# Replacing residues in a minibinder for inosine/xanthosine triphosphatase

The surface this binder covers is a patchwork of loops, strands and helices, with charged side chains scattered among nonpolar ones. It belongs to the inosine/xanthosine triphosphatase of Aliicoccus persicus. Every structure and outcome here is computed, and none is measured.

Target sequence: MKIIVGSKNEHKVNAVRQAAKEFFTDFEVMGIKTSSGVSEKPIGDDETLTGAMNRAQAVRQTHPDATYTIGLESGFNTVLGETYISNWCTITNKNGTVEKVAGIQFKKPDESGPTGFIGVVSGDALTRQDIIAQLVRDAFILMRSKEYDEN

Starting binder, 92 residues: SEEEEARDEVIREVAEDMAEELRRRGATLSPEQLAEVVEAARRAYEVILEVEGVELLTKEQFDYAAGDASSPGGDRAGETMEDVLDEILAQQ

Each step makes replacements in the working design, the best binder so far, and is compared with it.

## Step 1: E to V at position 50, D to T at position 75

Q: Does predicted binding go up, down or stay flat?

A: Down, sharply, with no reliable pose. Binder E50 forms a salt bridge with target K41, while D75 pairs with target K12 and hydrogen-bonds to N9. Both charges disappear together, so either loss could be responsible.

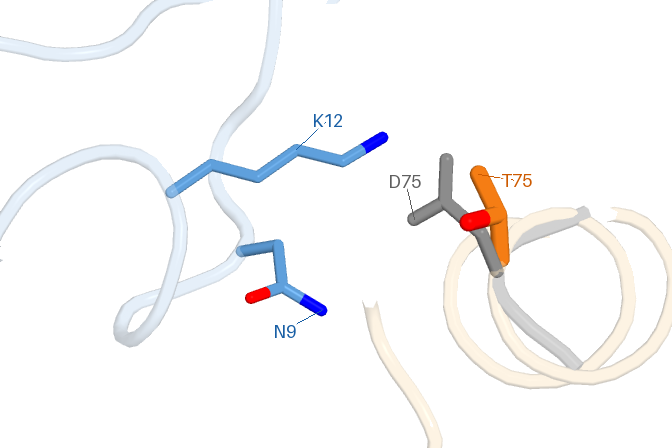
D to T at position 75 near target N9 and K12, with the old side chain gray, the new one orange and target residues blue. Dashes in these pictures mark polar contacts in a single prediction; the discussion ignores those that don't recur across predictions.

## Step 2: T to I at position 80

Q: Is the binder improved in the prediction?

A: It appears so, and I80 joins the working design. Neither side chain touches the target consistently, so the effect is probably indirect. The pose shifts, bringing binder V51 against target E40 and breaking binder E50's salt bridge.

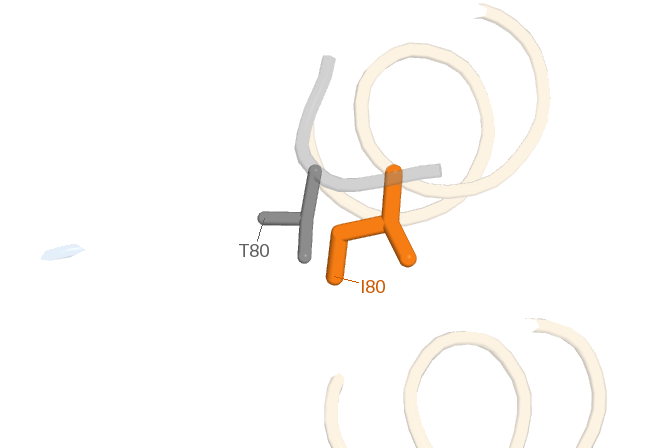
T to I at position 80, with no target residue close enough to draw.

## Step 3: E to I at position 52, V to N at position 54

Q: Would this variant be expected to bind any differently?

A: No, essentially no differently, so the working design stands. I52 gives up a salt bridge and backbone hydrogen bond with target K108, and N54 leaves target S112 and G113. The shifted pose may compensate: binder V51 now bonds to K108, and E50 pairs with target K41 again.

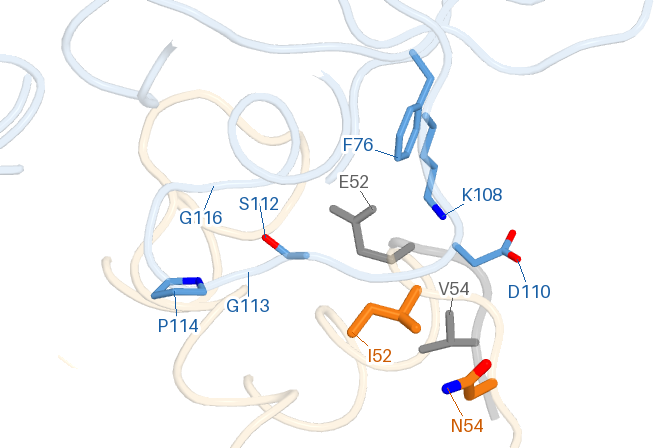
E to I at position 52 and V to N at position 54, near target K108, D110, S112 and G113.

## Step 4: V to L at position 54, R to E at position 76

Q: Is predicted binding increased, decreased or unchanged?

A: Greatly decreased, and the complex becomes uncertain. Binder R76, in the fourth helix, pairs with target E40, so glutamate there would plausibly repel. The larger leucine beside target S112 and G113 may also contribute.

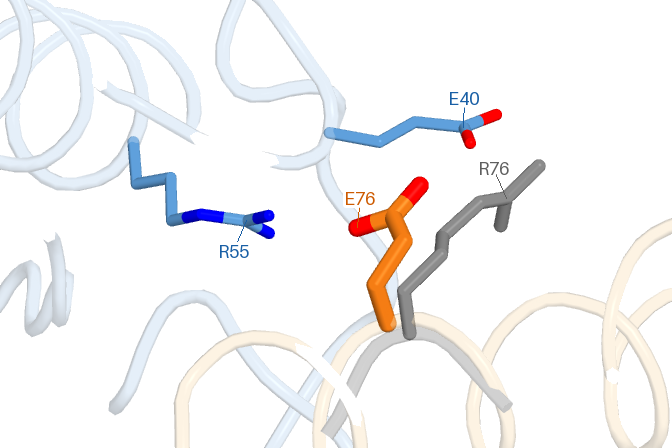
R to E at position 76, with target E40 and R55.

## Step 5: V to A at position 51, P to V at position 72

Q: Does the variant gain or lose predicted affinity?

A: It loses a great deal, with no dependable pose. Binder V51 rests against target E40, K41 and F76, and P72 covers target S74, G75, F76 and I85. Alanine offers less surface and valine lacks proline's rigid ring, so the packing around F76 may suffer from both sides.

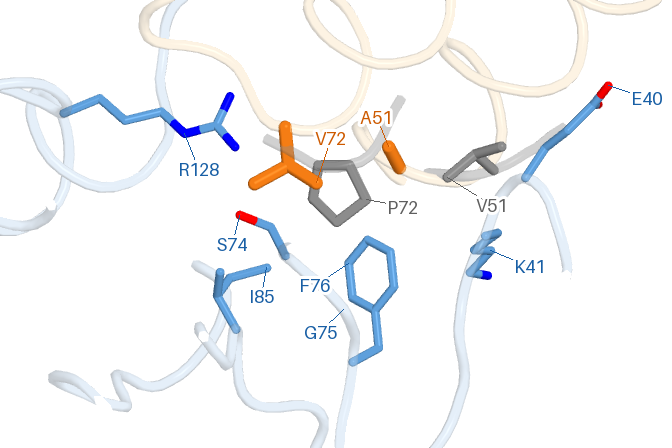
V to A at position 51 and P to V at position 72, near target E40, K41, F76 and I85.

## Step 6: A to L at position 69

Q: Up, down or flat for modelled binding?

A: Far down. Binder A69 sits in a loop against target H11 and K12, its backbone bonding to H11 and S74. In the shifted pose, leucine only grazes target G116 and R128. This lone replacement suggests the site has little room for bulk.

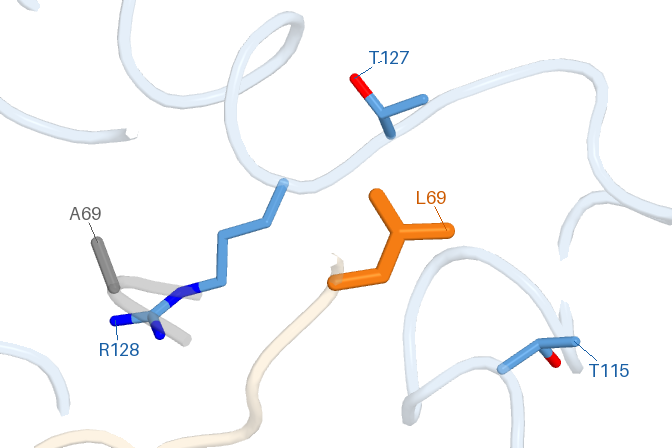
A to L at position 69 near target T115, T127 and R128, with the old binder laid onto the new pose.

## Step 7: E to L at position 52, A to K at position 65

Q: Does this pair improve predicted binding?

A: It appears not; binding worsens greatly and no pose is convincing. Leucine cannot keep binder E52's salt bridge to target K108, but step 3 tolerates that loss. Suspicion therefore leans toward lysine, long and charged, where binder A65 fits against target P114.

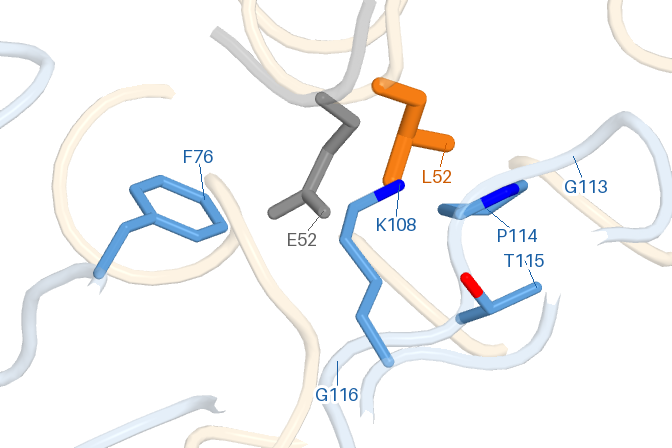
E to L at position 52 near target F76, K108 and P114, with the variant laid onto the earlier pose.

## Step 8: E to D at position 52, S to T at position 70

Q: Would modelled binding differ with these replacements?

A: Yes, it is stronger, and both are carried forward. Binder S70 only skims the target, whereas T70 nestles against target R128, I131 and I132, a plausible use for its extra methyl group. As the pose shifts, D52 keeps the backbone bond to target K108, drops the salt bridge and meets F117. Either replacement could supply the gain.

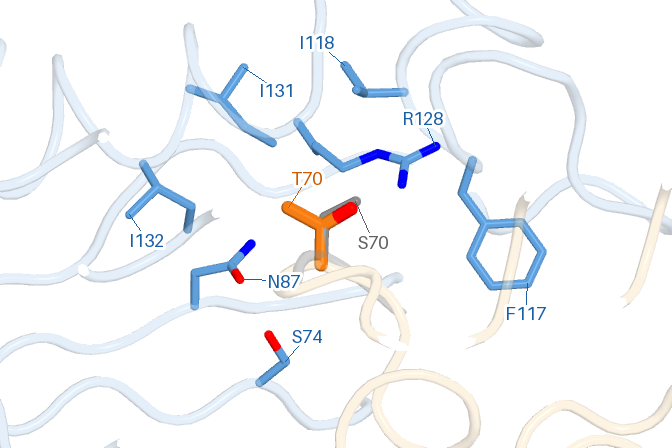
S to T at position 70, with target R128, I131 and I132.

## Step 9: A to G at position 69, S to V at position 71

Q: Increased, decreased or unchanged: how does predicted binding respond?

A: Heavily decreased, without a trustworthy pose. Glycine removes the methyl group that binder A69 sets against target K12 and may loosen the loop. Valine adds a branched side chain where binder S71 meets target F117. The two effects cannot be separated.

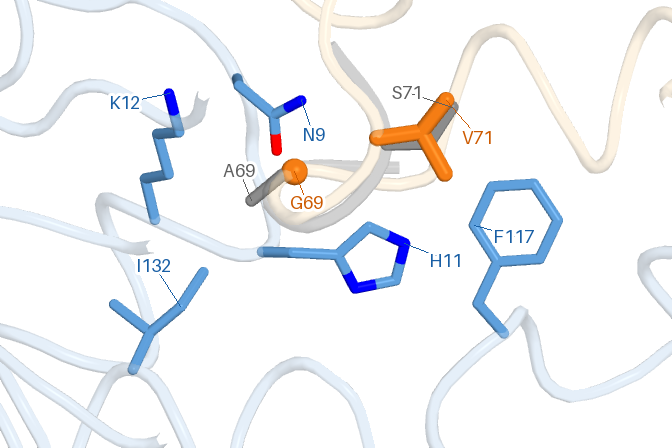
A to G at position 69 and S to V at position 71, near target H11, K12 and F117.

## Step 10: V to I at position 51, D to N at position 83

Q: Is predicted affinity gained or lost?

A: Neither; it is about the same, and the pair is not kept. Binder I51 touches target E40, K41 and F76 just as valine does. N83 trades a salt bridge with target K33 for a hydrogen bond. Both appear to preserve enough of the original chemistry.

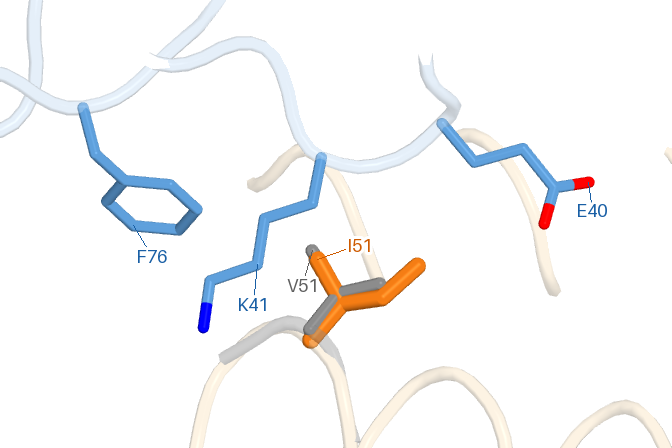
V to I at position 51, with target E40, K41 and F76.

## Step 11: D to G at position 52, E to R at position 79

Q: Does computed binding move up, down or stay flat?

A: Steeply down, and the binder's placement is doubtful. Binder E79 pairs with target R55, so arginine would set two positive charges together. Glycine also removes the side chain beside target F117 and could weaken the second helix.

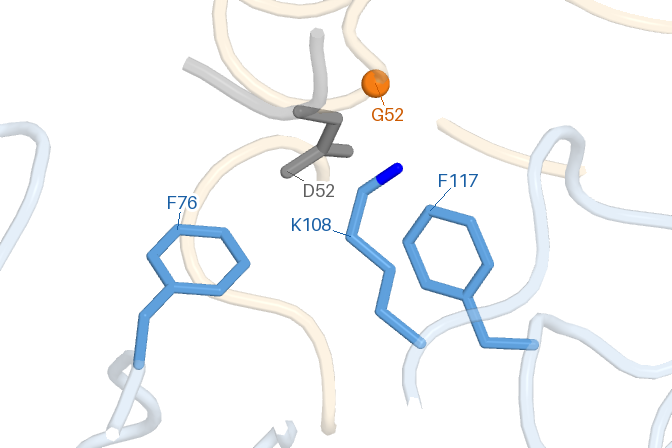
D to G at position 52 near target F76, K108 and F117, with the variant laid onto the earlier pose.

## Step 12: D to L at position 68, D to E at position 75

Q: Is this predicted to be a better binder?

A: It appears not; it is much worse. L68 loses the salt bridge to target R128 and makes a backbone bond to H11. E75 still reaches target N9 and K12, adding S7 and R128. However, the pose shifts and binder G67 loses its backbone bonds to target N9 and H11, perhaps outweighing the new contacts.

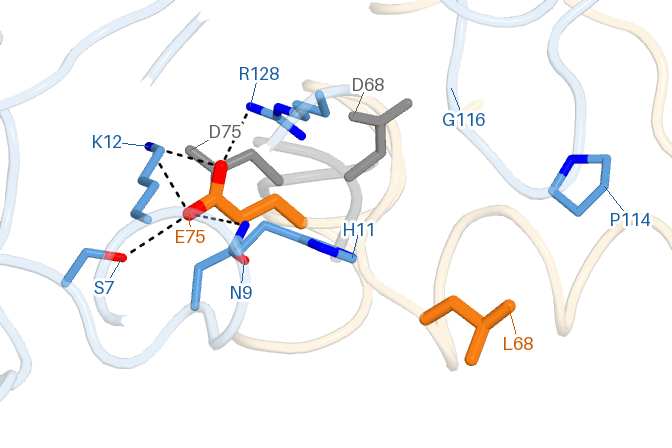
D to L at position 68 and D to E at position 75, near target N9, H11, K12 and R128.

## Step 13: Y to S at position 64, S to N at position 71

Q: Would the binder be expected to hold the target any differently?

A: No, about as well, and the working design stays. Binder S64 still touches target P114 but loses G113 and a backbone bond to R128. N71 stays against target F117 and adds a hydrogen bond to its backbone, possibly offsetting the lost ring.

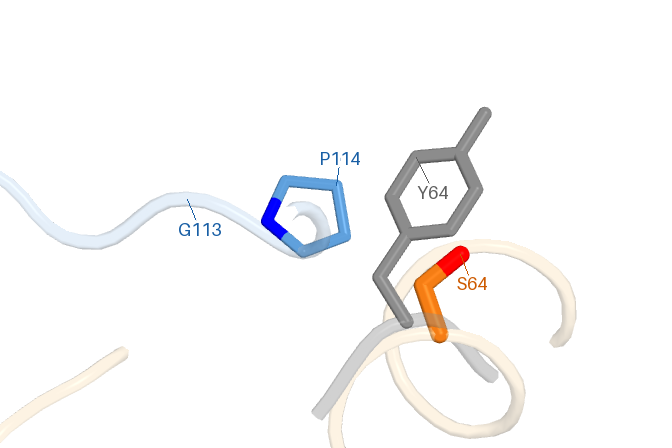
Y to S at position 64, with target G113 and P114.

## Step 14: V to R at position 47, D to E at position 52

Q: Is modelled binding increased, decreased or unchanged?

A: Decreased, by a wide margin. Binder R47 gains a salt bridge with target E40, which valine only brushes, but binder V51 loses its contact there. E52 keeps target F117 and loses the backbone bond to K108. Since earlier working designs carry E52, the contacts do not fully explain so large a drop.

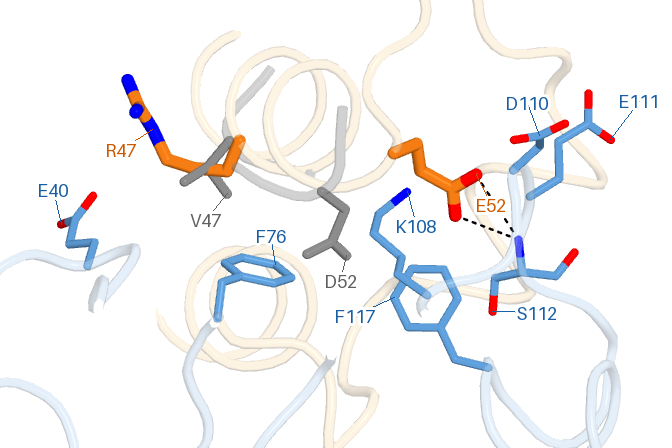
V to R at position 47 and D to E at position 52, near target E40, K108 and F117.

## Step 15: D to T at position 68, D to G at position 75

Q: Does the binder gain or lose computed affinity?

A: It loses heavily and adopts a different pose. Binder T68 has no consistent partner, and G75 merely grazes target S7, K8 and N9. The salt bridges to target R128 and K12 are both gone, suggesting that one or both help orient the binder.

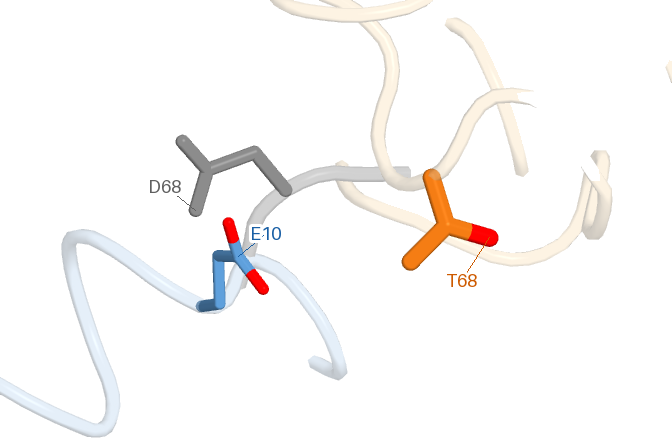
D to T at position 68 near target E10, with the old binder laid onto the new pose.

## Step 16: Q to R at position 61, Y to F at position 64

Q: Up, down or flat for predicted binding?

A: Up, and both replacements are kept. Binder F64 retains tyrosine's contacts with target G113, P114 and R128 and adds S112, so the hydroxyl seems dispensable. R61 lightly touches target E111 and S112, where glutamine has no lasting contact. Charge attraction may help, but neither replacement is tested alone.

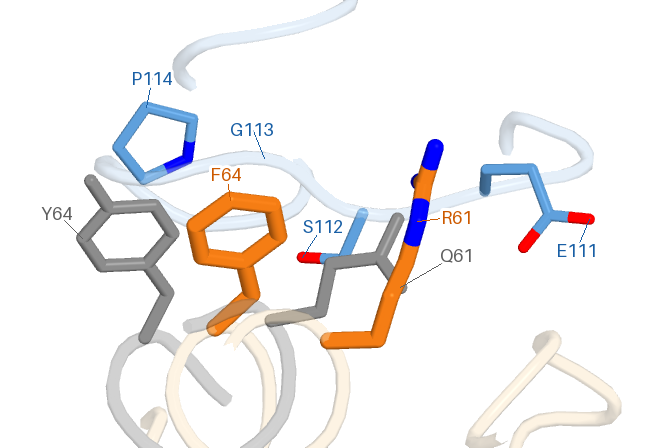
Q to R at position 61 and Y to F at position 64, near target E111, S112, G113 and P114.

## The final design

The best design comes from step 16. It carries D52, R61, F64, T70 and I80, has a confidently modelled interface, and is predicted to bind far better than the start.

Final sequence: SEEEEARDEVIREVAEDMAEELRRRGATLSPEQLAEVVEAARRAYEVILEVDGVELLTKERFDFAAGDATSPGGDRAGEIMEDVLDEILAQQ

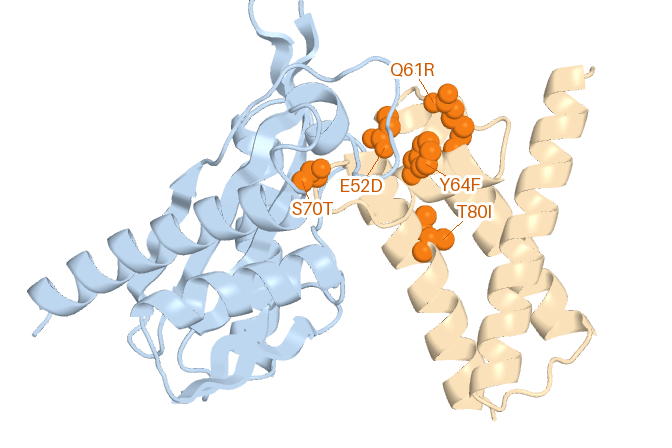
The whole final complex, with the target pale blue, the binder pale orange and side chains that differ from the start as orange spheres.

## What this target wants

The predictions favor a close-fitting binder segment from positions 67 to 72. G67 and A69 make backbone bonds along target N9, H11 and S74, T70 meets target I131 and I132, and P72 covers target F76. Serine or asparagine at 71 suits target F117.

Nearby, they favor valine or isoleucine at binder 51, also against target F76, and aspartate at 52 alongside T70. Phenylalanine at 64, together with R61, suits the target's loop from E111 to P114. Isoleucine at 80 helps without a steady contact.

The favored charges are complementary: binder D68 with target R128, D75 with K12, R76 with E40 and E79 with R55. Binder 83 tolerates a neutral hydrogen-bonding partner for target K33.

The clearest thing to avoid is bulk at binder 69. Replacing the aspartates at 68 or 75, reversing the charge at 76 or 79, and putting lysine at 65 also look risky, though that evidence comes only from paired replacements.